# Side-chain replacements in a minibinder against translation initiation factor 1A

The surface this binder covered on translation initiation factor 1A from Thermoprotei consisted mostly of β-strands, with a patch of hydrophobic side chains among lysines, arginines and a few acidic groups. The 63-residue binder met it with two helices and their connecting loop. None of these binders was made or tested, so all structures and outcomes are predictions.

Target sequence: MSKKEEGSRNEFPRPDESSVVCVVEKILGGDHFIAKCSDGKKRLTRIPGRLRRKMWIKERDVVLVAPWDMQSDTKADLLYKYSNNEVRKLVQEKLIPPELLEGA

Starting binder sequence: SAEMLAELRRLEPRWRAELREFLEESPDRGRYSEAEIERIIREAIRIMLEDEIEKFRARAAAQ

A model of the two together, with the target as the first chain:
Amino acid sequence: MSKKEEGSRNEFPRPDESSVVCVVEKILGGDHFIAKCSDGKKRLTRIPGRLRRKMWIKERDVVLVAPWDMQSDTKADLLYKYSNNEVRKLVQEKLIPPELLEGA
Amino acid sequence: SAEMLAELRRLEPRWRAELREFLEESPDRGRYSEAEIERIIREAIRIMLEDEIEKFRARAAAQ
């Protein structure tokens, strides 16, 4: 109830110290895809079982992922898939480098 | 480029081991055949190595 009164408190997650915005580069099958991430790294990213039936991931989708604590350069779990409107807001907020959206 | 080849030779076995561990430790491991696991590793490694080649070329061009 009170959350609706906060105004422009955007309802979608933003990257933080434990998460990074990426673009889906290649679907590999088996609930895995390669993510090209805003920090310049590519990661094999897993789609957790609880999200698998609720999200359809396609190449060029913009997503939020959680790199693993260990070996965070190569591994991540999918957290969220952004809509086109949400991507526009991320761009406005300068949370996505423009080169990430141009494809790799 | 001898420097690029040396870097790729260090990265590939490390990444292959890391990705195999990732897939073997997944709670969903039992849903995938060994052939599918190997294919996923092979494709991921190829993409990640190609990315390193691109980064290396970009660094060389900036120098």

Each variant was built on the best design up to that point, called the parent sequence, and compared with it.

## E to L at position 18 and F to Y at position 22

With these two helix 1 replacements, the predicted interface was far worse than that of the parent sequence. Binder E18 had hydrogen-bonded to target T74 and K75, while F22 lay against target L44, W68 and K75. The variant could not be placed reliably, and either the loss of the acid or a new hydroxyl in a hydrophobic site could have been responsible.

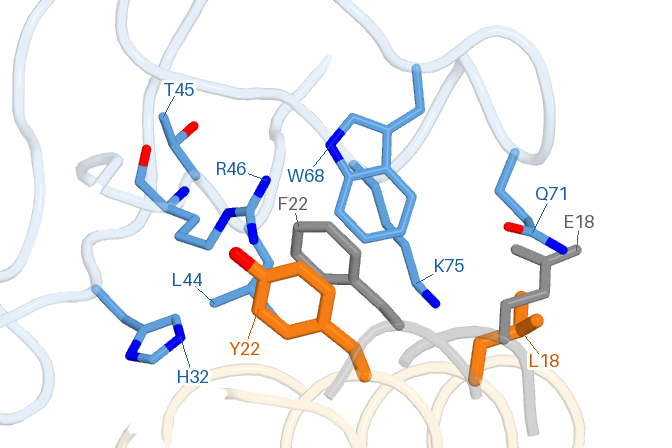
E to L at position 18 and F to Y at position 22 near target L44, W68 and K75, with old side chains gray, new ones orange and target residues blue. Dashes in these pictures mark polar contacts in a single prediction; the description keeps to bonds found in a majority of the models.

## F to W at position 22

The binder with this replacement was predicted to underperform the parent sequence badly, and had no dependable binding position. The larger indole may not have fitted between its binder neighbours and target L44, W68 and K75 in this sequence background.

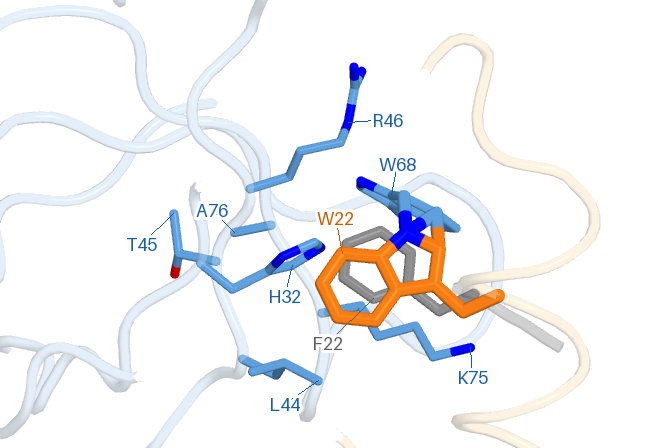
F to W at position 22, beside target L44, W68 and K75.

## W to Q at position 15

With glutamine in place, modelled binding fell far below that of the parent sequence. Binder W15, in helix 1, had rested against target T74, and no clear pose emerged without it. That modest contact hardly explained the loss, so the ring may also have supported the binder's own fold.

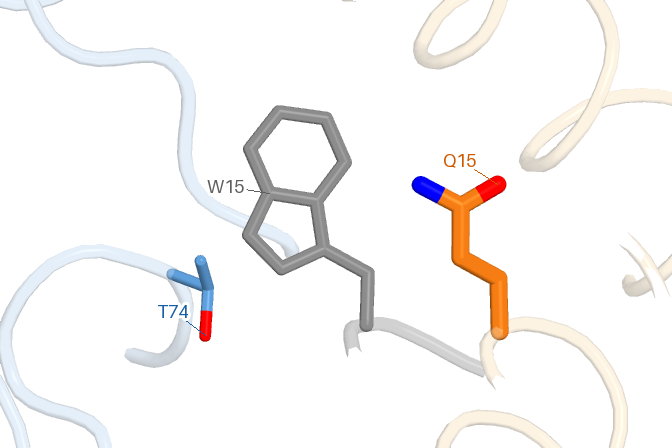
W to Q at position 15, beside target T74.

## M to F at position 48

Given this replacement in helix 2, the variant was expected to surpass the parent sequence in binding. Methionine had reached only target T74, whereas phenylalanine also met K42 and R43. A broad, rigid ring probably made better use of the nonpolar parts of these basic residues. Although binder E18 lost its contact with target Q71, F48 was carried forward.

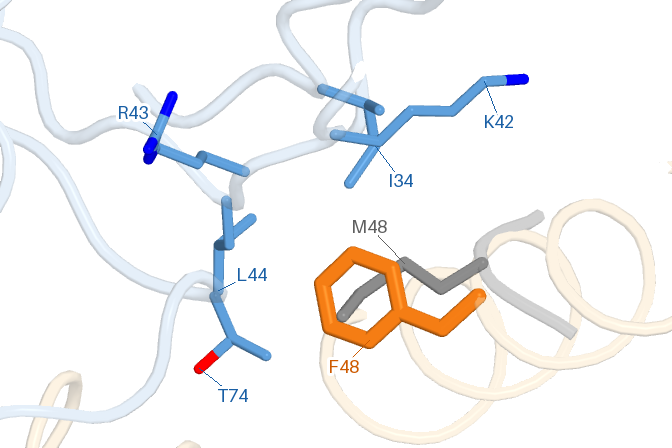
M to F at position 48, beside target K42, R43 and T74.

## R to K at position 14 and E to D at position 18

This variant was a stronger predicted binder than the parent sequence. Both replacements shortened a helix 1 side chain while keeping its charge. Position 14 had no lasting target contact either way, and D18 only grazed target T74 and K75, much as E18 had. In the loop, binder Y32 shifted its packing from target G30 to D31. These contacts did not explain the gain, and both replacements were kept.

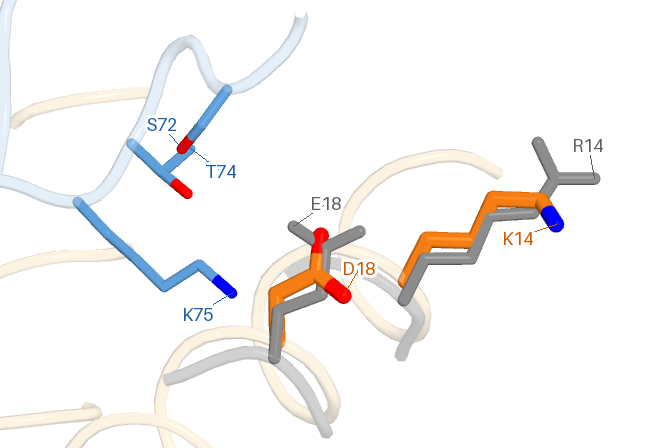
R to K at position 14 and E to D at position 18, with target S72, T74 and K75.

## R to H at position 31 and F to Y at position 48

The computed interface for this pair was much poorer than that of the parent sequence. Binder R31 had formed a salt bridge with target D31, and histidine made no persistent contact. Binder Y48 hydrogen-bonded to the target backbone at L44 and T74 but lost contact with R43. Burying a hydroxyl can cost more than its hydrogen bonds repay, though the missing salt bridge was also a plausible cause.

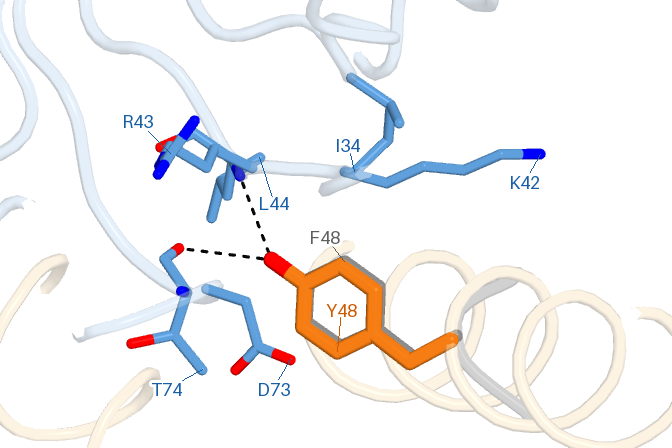
F to Y at position 48, beside target K42, R43, L44 and T74.

## D to F at position 28 and F to W at position 48

The binder with these replacements trailed the parent sequence by a wide predicted margin and had no trustworthy pose. The loop lost the acid that had paired with target R52, and tryptophan may have been too bulky for the space by target K42, R43 and T74. The two effects could not be separated.

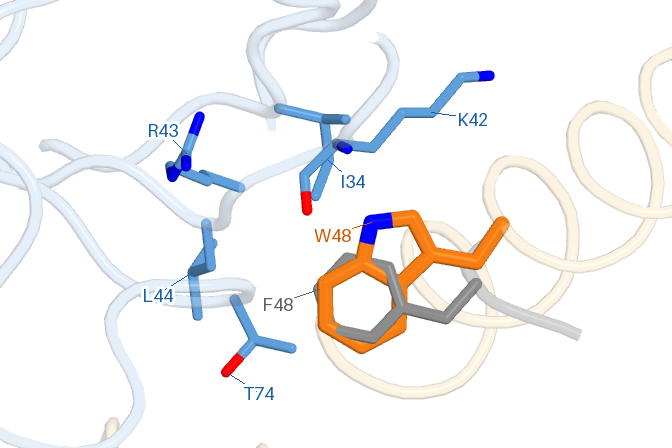
F to W at position 48, beside target K42, R43 and T74.

## D to E at position 18 and D to S at position 51

With both in place, the binder was predicted to perform far worse than the parent sequence. Position 18 still only brushed target T74 and K75. In helix 2, S51 stayed against target K42 but lacked the aspartate's salt bridge. That lost charge pair was a likely contributor, although the reversal at position 18 may also have mattered.

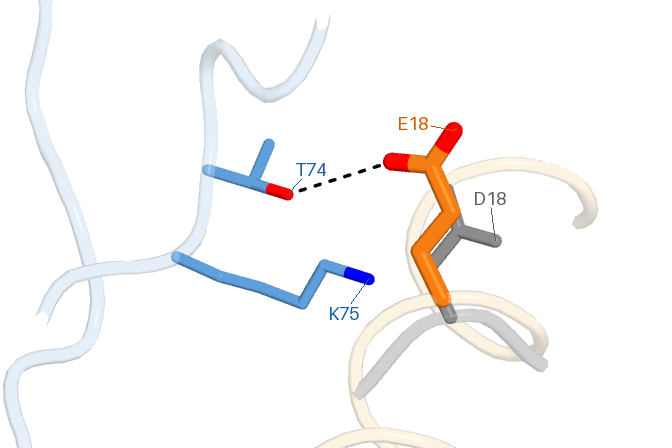
D to E at position 18, beside target T74 and K75.

## D to Q at position 51

Given glutamine here, the variant was expected to fall far short of the parent sequence. Binder Q51 touched target K42 and hydrogen-bonded to the backbone of G40, but the salt bridge disappeared, as did the bond from binder K55 to that same glycine. This single replacement suggested that a neutral polar group could not stand in for the negative charge.

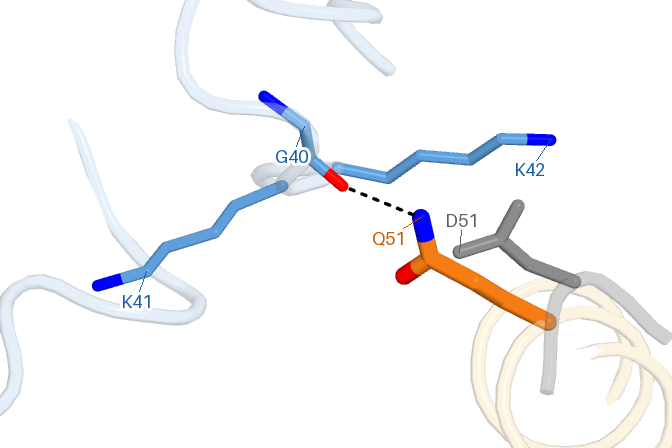
D to Q at position 51, beside target G40, K41 and K42.

## R to K at position 31 and A to L at position 44

This variant was a much weaker binder than the parent sequence in the model. Lysine did not preserve the salt bridge to target D31. Binder A44, in helix 2, had skimmed target L28 and I34, while the new leucine met target L44 with the whole binder in a different pose. The added bulk may have kept the helix from seating as before.

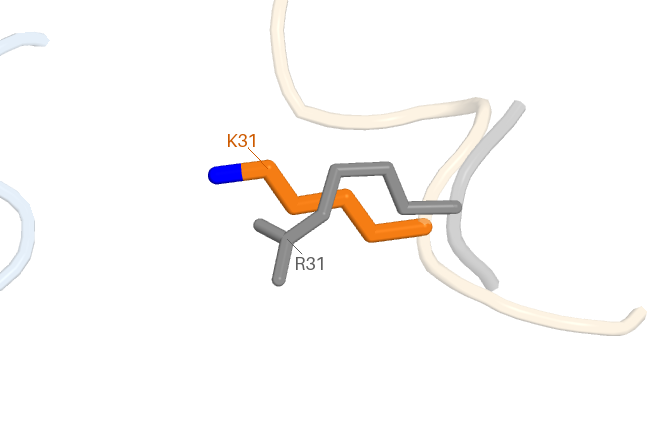
R to K at position 31, with the old binder laid onto the new pose and no target residue close enough to draw.

## F to S at position 22

The predicted interface with serine was far inferior to that of the parent sequence, and the binder's placement became uncertain. Phenylalanine had contacted target L44, R46, W68 and K75. A small polar side chain presumably left that site unfilled.

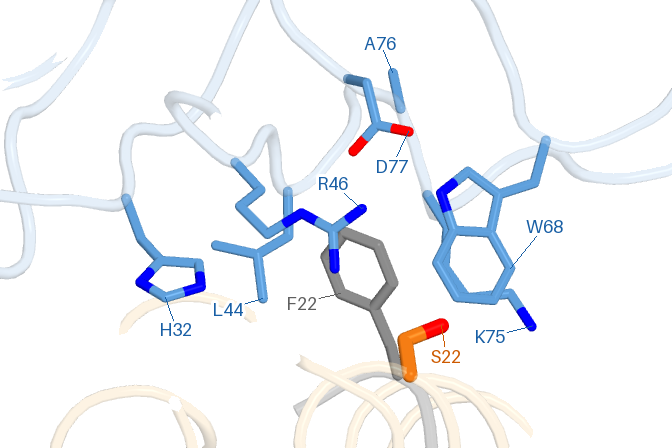
F to S at position 22, laid onto the earlier design's pose beside target L44, R46, W68 and K75.

## L to M at position 19 and F to W at position 22

The binder with this pair was predicted to underperform the parent sequence severely. Binder M19 retained leucine's contact with target L44, and W22 kept all of phenylalanine's partners while adding target A76. However, binder L23 lost contact with target L44, and binder Y32 shifted its packing from target D31 to G30. The contacts gave no clear reason for so large a drop, though the indole may have suited its helix neighbours poorly.

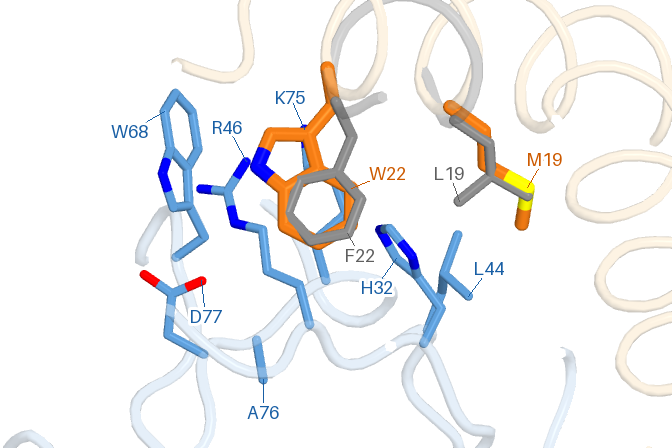
L to M at position 19 and F to W at position 22, near target L44, W68 and A76.

## Y to R at position 32 and I to L at position 40

With these in place, computed binding was far weaker than for the parent sequence, with no settled pose. Binder Y32 had hydrogen-bonded to target D31 and leaned on target H32, while binder I40 covered target L28 and L44 from helix 2. Losing the loop's ring, adding positive charge near a basic surface or altering the branching at position 40 could each have hurt.

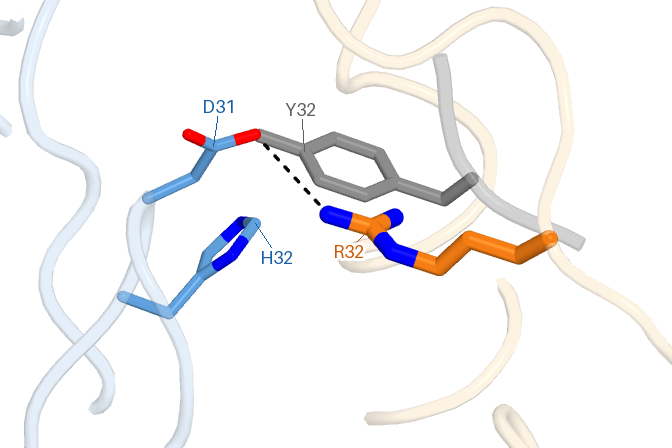
Y to R at position 32, beside target D31 and H32.

## D to N at position 28 and Y to R at position 32

Given these loop replacements, the variant was expected to bind far less well than the parent sequence. It could not be positioned with confidence. Asparagine removed the charge that had paired with target R52, and arginine replaced the ring beside target D31 and H32. Together they made the loop more positive, probably a poor match for the target's nearby arginines.

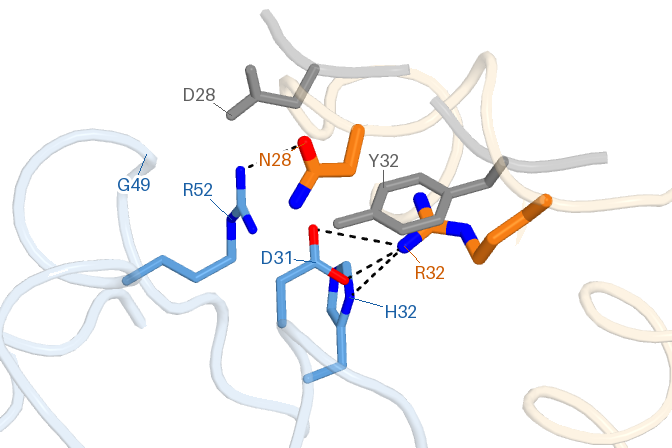
D to N at position 28 and Y to R at position 32, near target D31, H32 and R52.

## A to D at position 44

This variant was a far weaker predicted binder than the parent sequence, without a reliable pose. Alanine had sat lightly against target L28 and I34. An aspartate there would likely have had to shed water in a tight hydrophobic space, with little compensation.

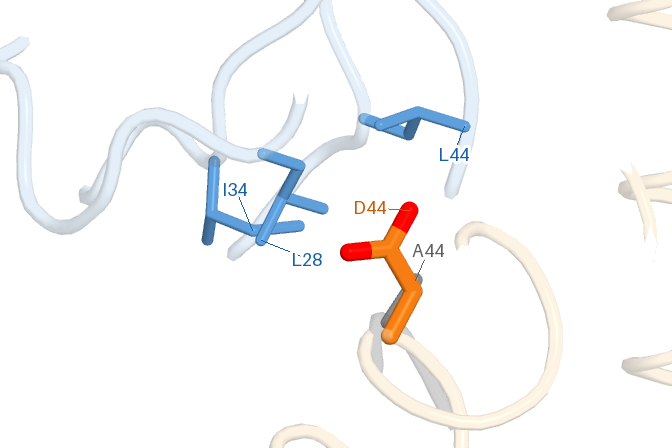
A to D at position 44, laid onto the earlier design's pose beside target L28, I34 and L44.

## L to Q at position 23 and I to N at position 47

The modelled interface for this pair was much worse than that of the parent sequence. Binder L23 had covered target H32 and L44, and I47 had covered target K26 and I34. The binder adopted another pose, with Q23 making no stable contact and N47 meeting target D31 and R52. Making a hydrophobic position polar on each helix probably undermined the original arrangement.

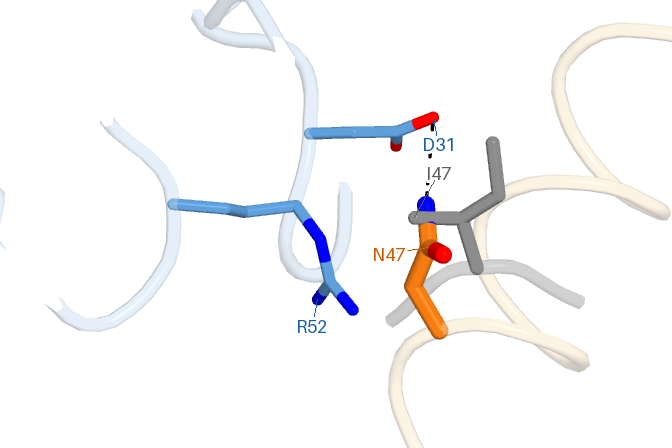
I to N at position 47 near target D31 and R52, with the old binder laid onto the new pose.

## E to F at position 43

The binder with this helix 2 replacement was predicted to lag far behind the parent sequence, and its position was unresolved. Glutamate had lain against target L28, so a hydrophobic neighbour did not guarantee that a ring would suit. The acid may also have complemented nearby target K26, though no salt bridge was seen.

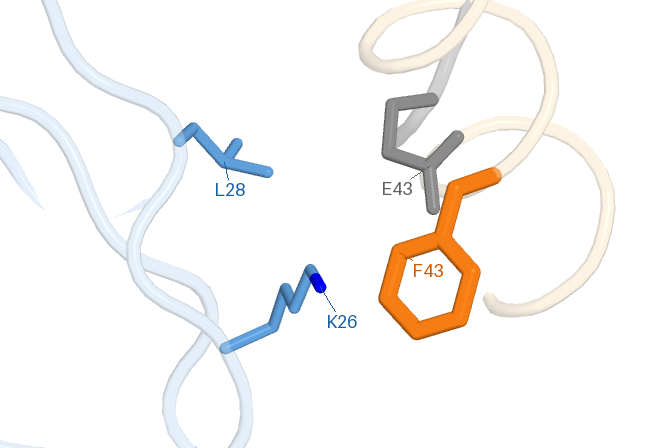
E to F at position 43, beside target K26 and L28.

## F to W at position 22 and L to F at position 23

With both rings in place, the binder was predicted to outperform the parent sequence. Binder W22 contacted target L44, R46, W68 and K75 as phenylalanine had, and added A76. Binder F23 kept leucine's contact with target H32 but not L44. Binder L19 newly reached target K75, and Y32 traded its interactions with target D31 for packing and a backbone hydrogen bond at G30.

Since W22 had fared badly in both variants that retained L23, the adjacent phenylalanine may have helped accommodate it. F23 was never tried alone, so the gain belonged to the pair, and both were kept.

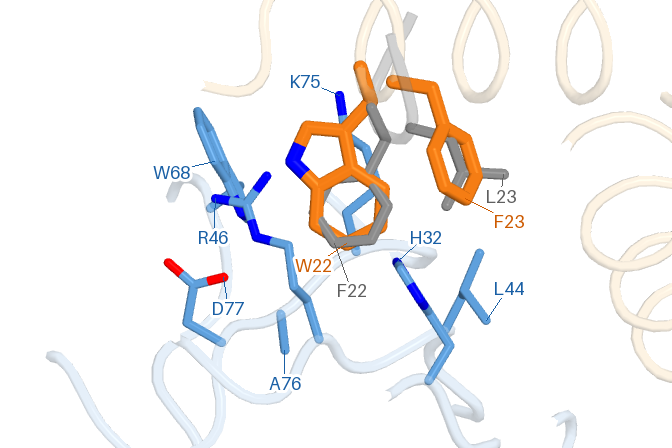
F to W at position 22 and L to F at position 23, near target H32, L44, W68 and A76.

## What this target wants from a binder

That last variant was the best overall, with predicted binding far better than the start and a confidently modelled interface. It carried the new residues K14, D18, W22, F23 and F48.

Final binder sequence: SAEMLAELRRLEPKWRADLREWFEESPDRGRYSEAEIERIIREAIRIFLEDEIEKFRARAAAQ

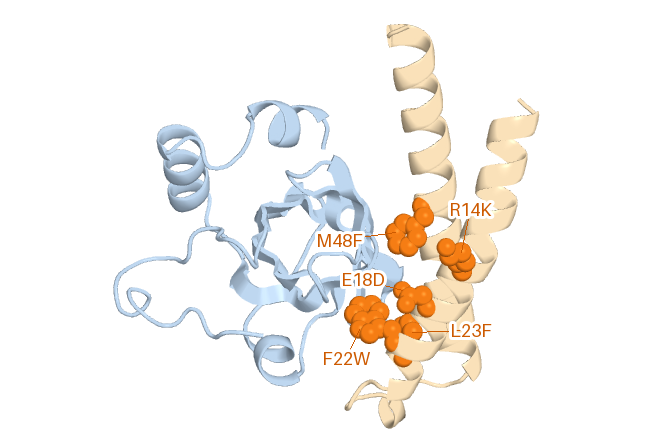
The final complex, with the target pale blue, the binder pale orange and side chains that differ from the start as orange spheres.

The predictions favored a hydrophobic centre on the binder: W22 beside target L44, W68 and K75, together with F23 against target H32, and F48 against target R43 and T74. Aliphatic binder residues L19, I40 and I47 completed the cover, with a small alanine at position 44 and tryptophan retained at 15.

Around that centre, they favored acids facing the target's basic residues. The best evidence was for binder D51 with target K42, while the final model also paired binder D18 with target K75 and binder D28 with target R52. In the loop, binder R31 paired with target D31, and binder Y32 lay against target G30 and H32.

The predictions argued against neutralizing position 51, putting serine at 22, aspartate at 44 or phenylalanine at 43, and enlarging position 22 on its own. Less directly, the paired replacements argued against a more positive loop, polar residues at 23 and 47, and tyrosine or tryptophan at 48.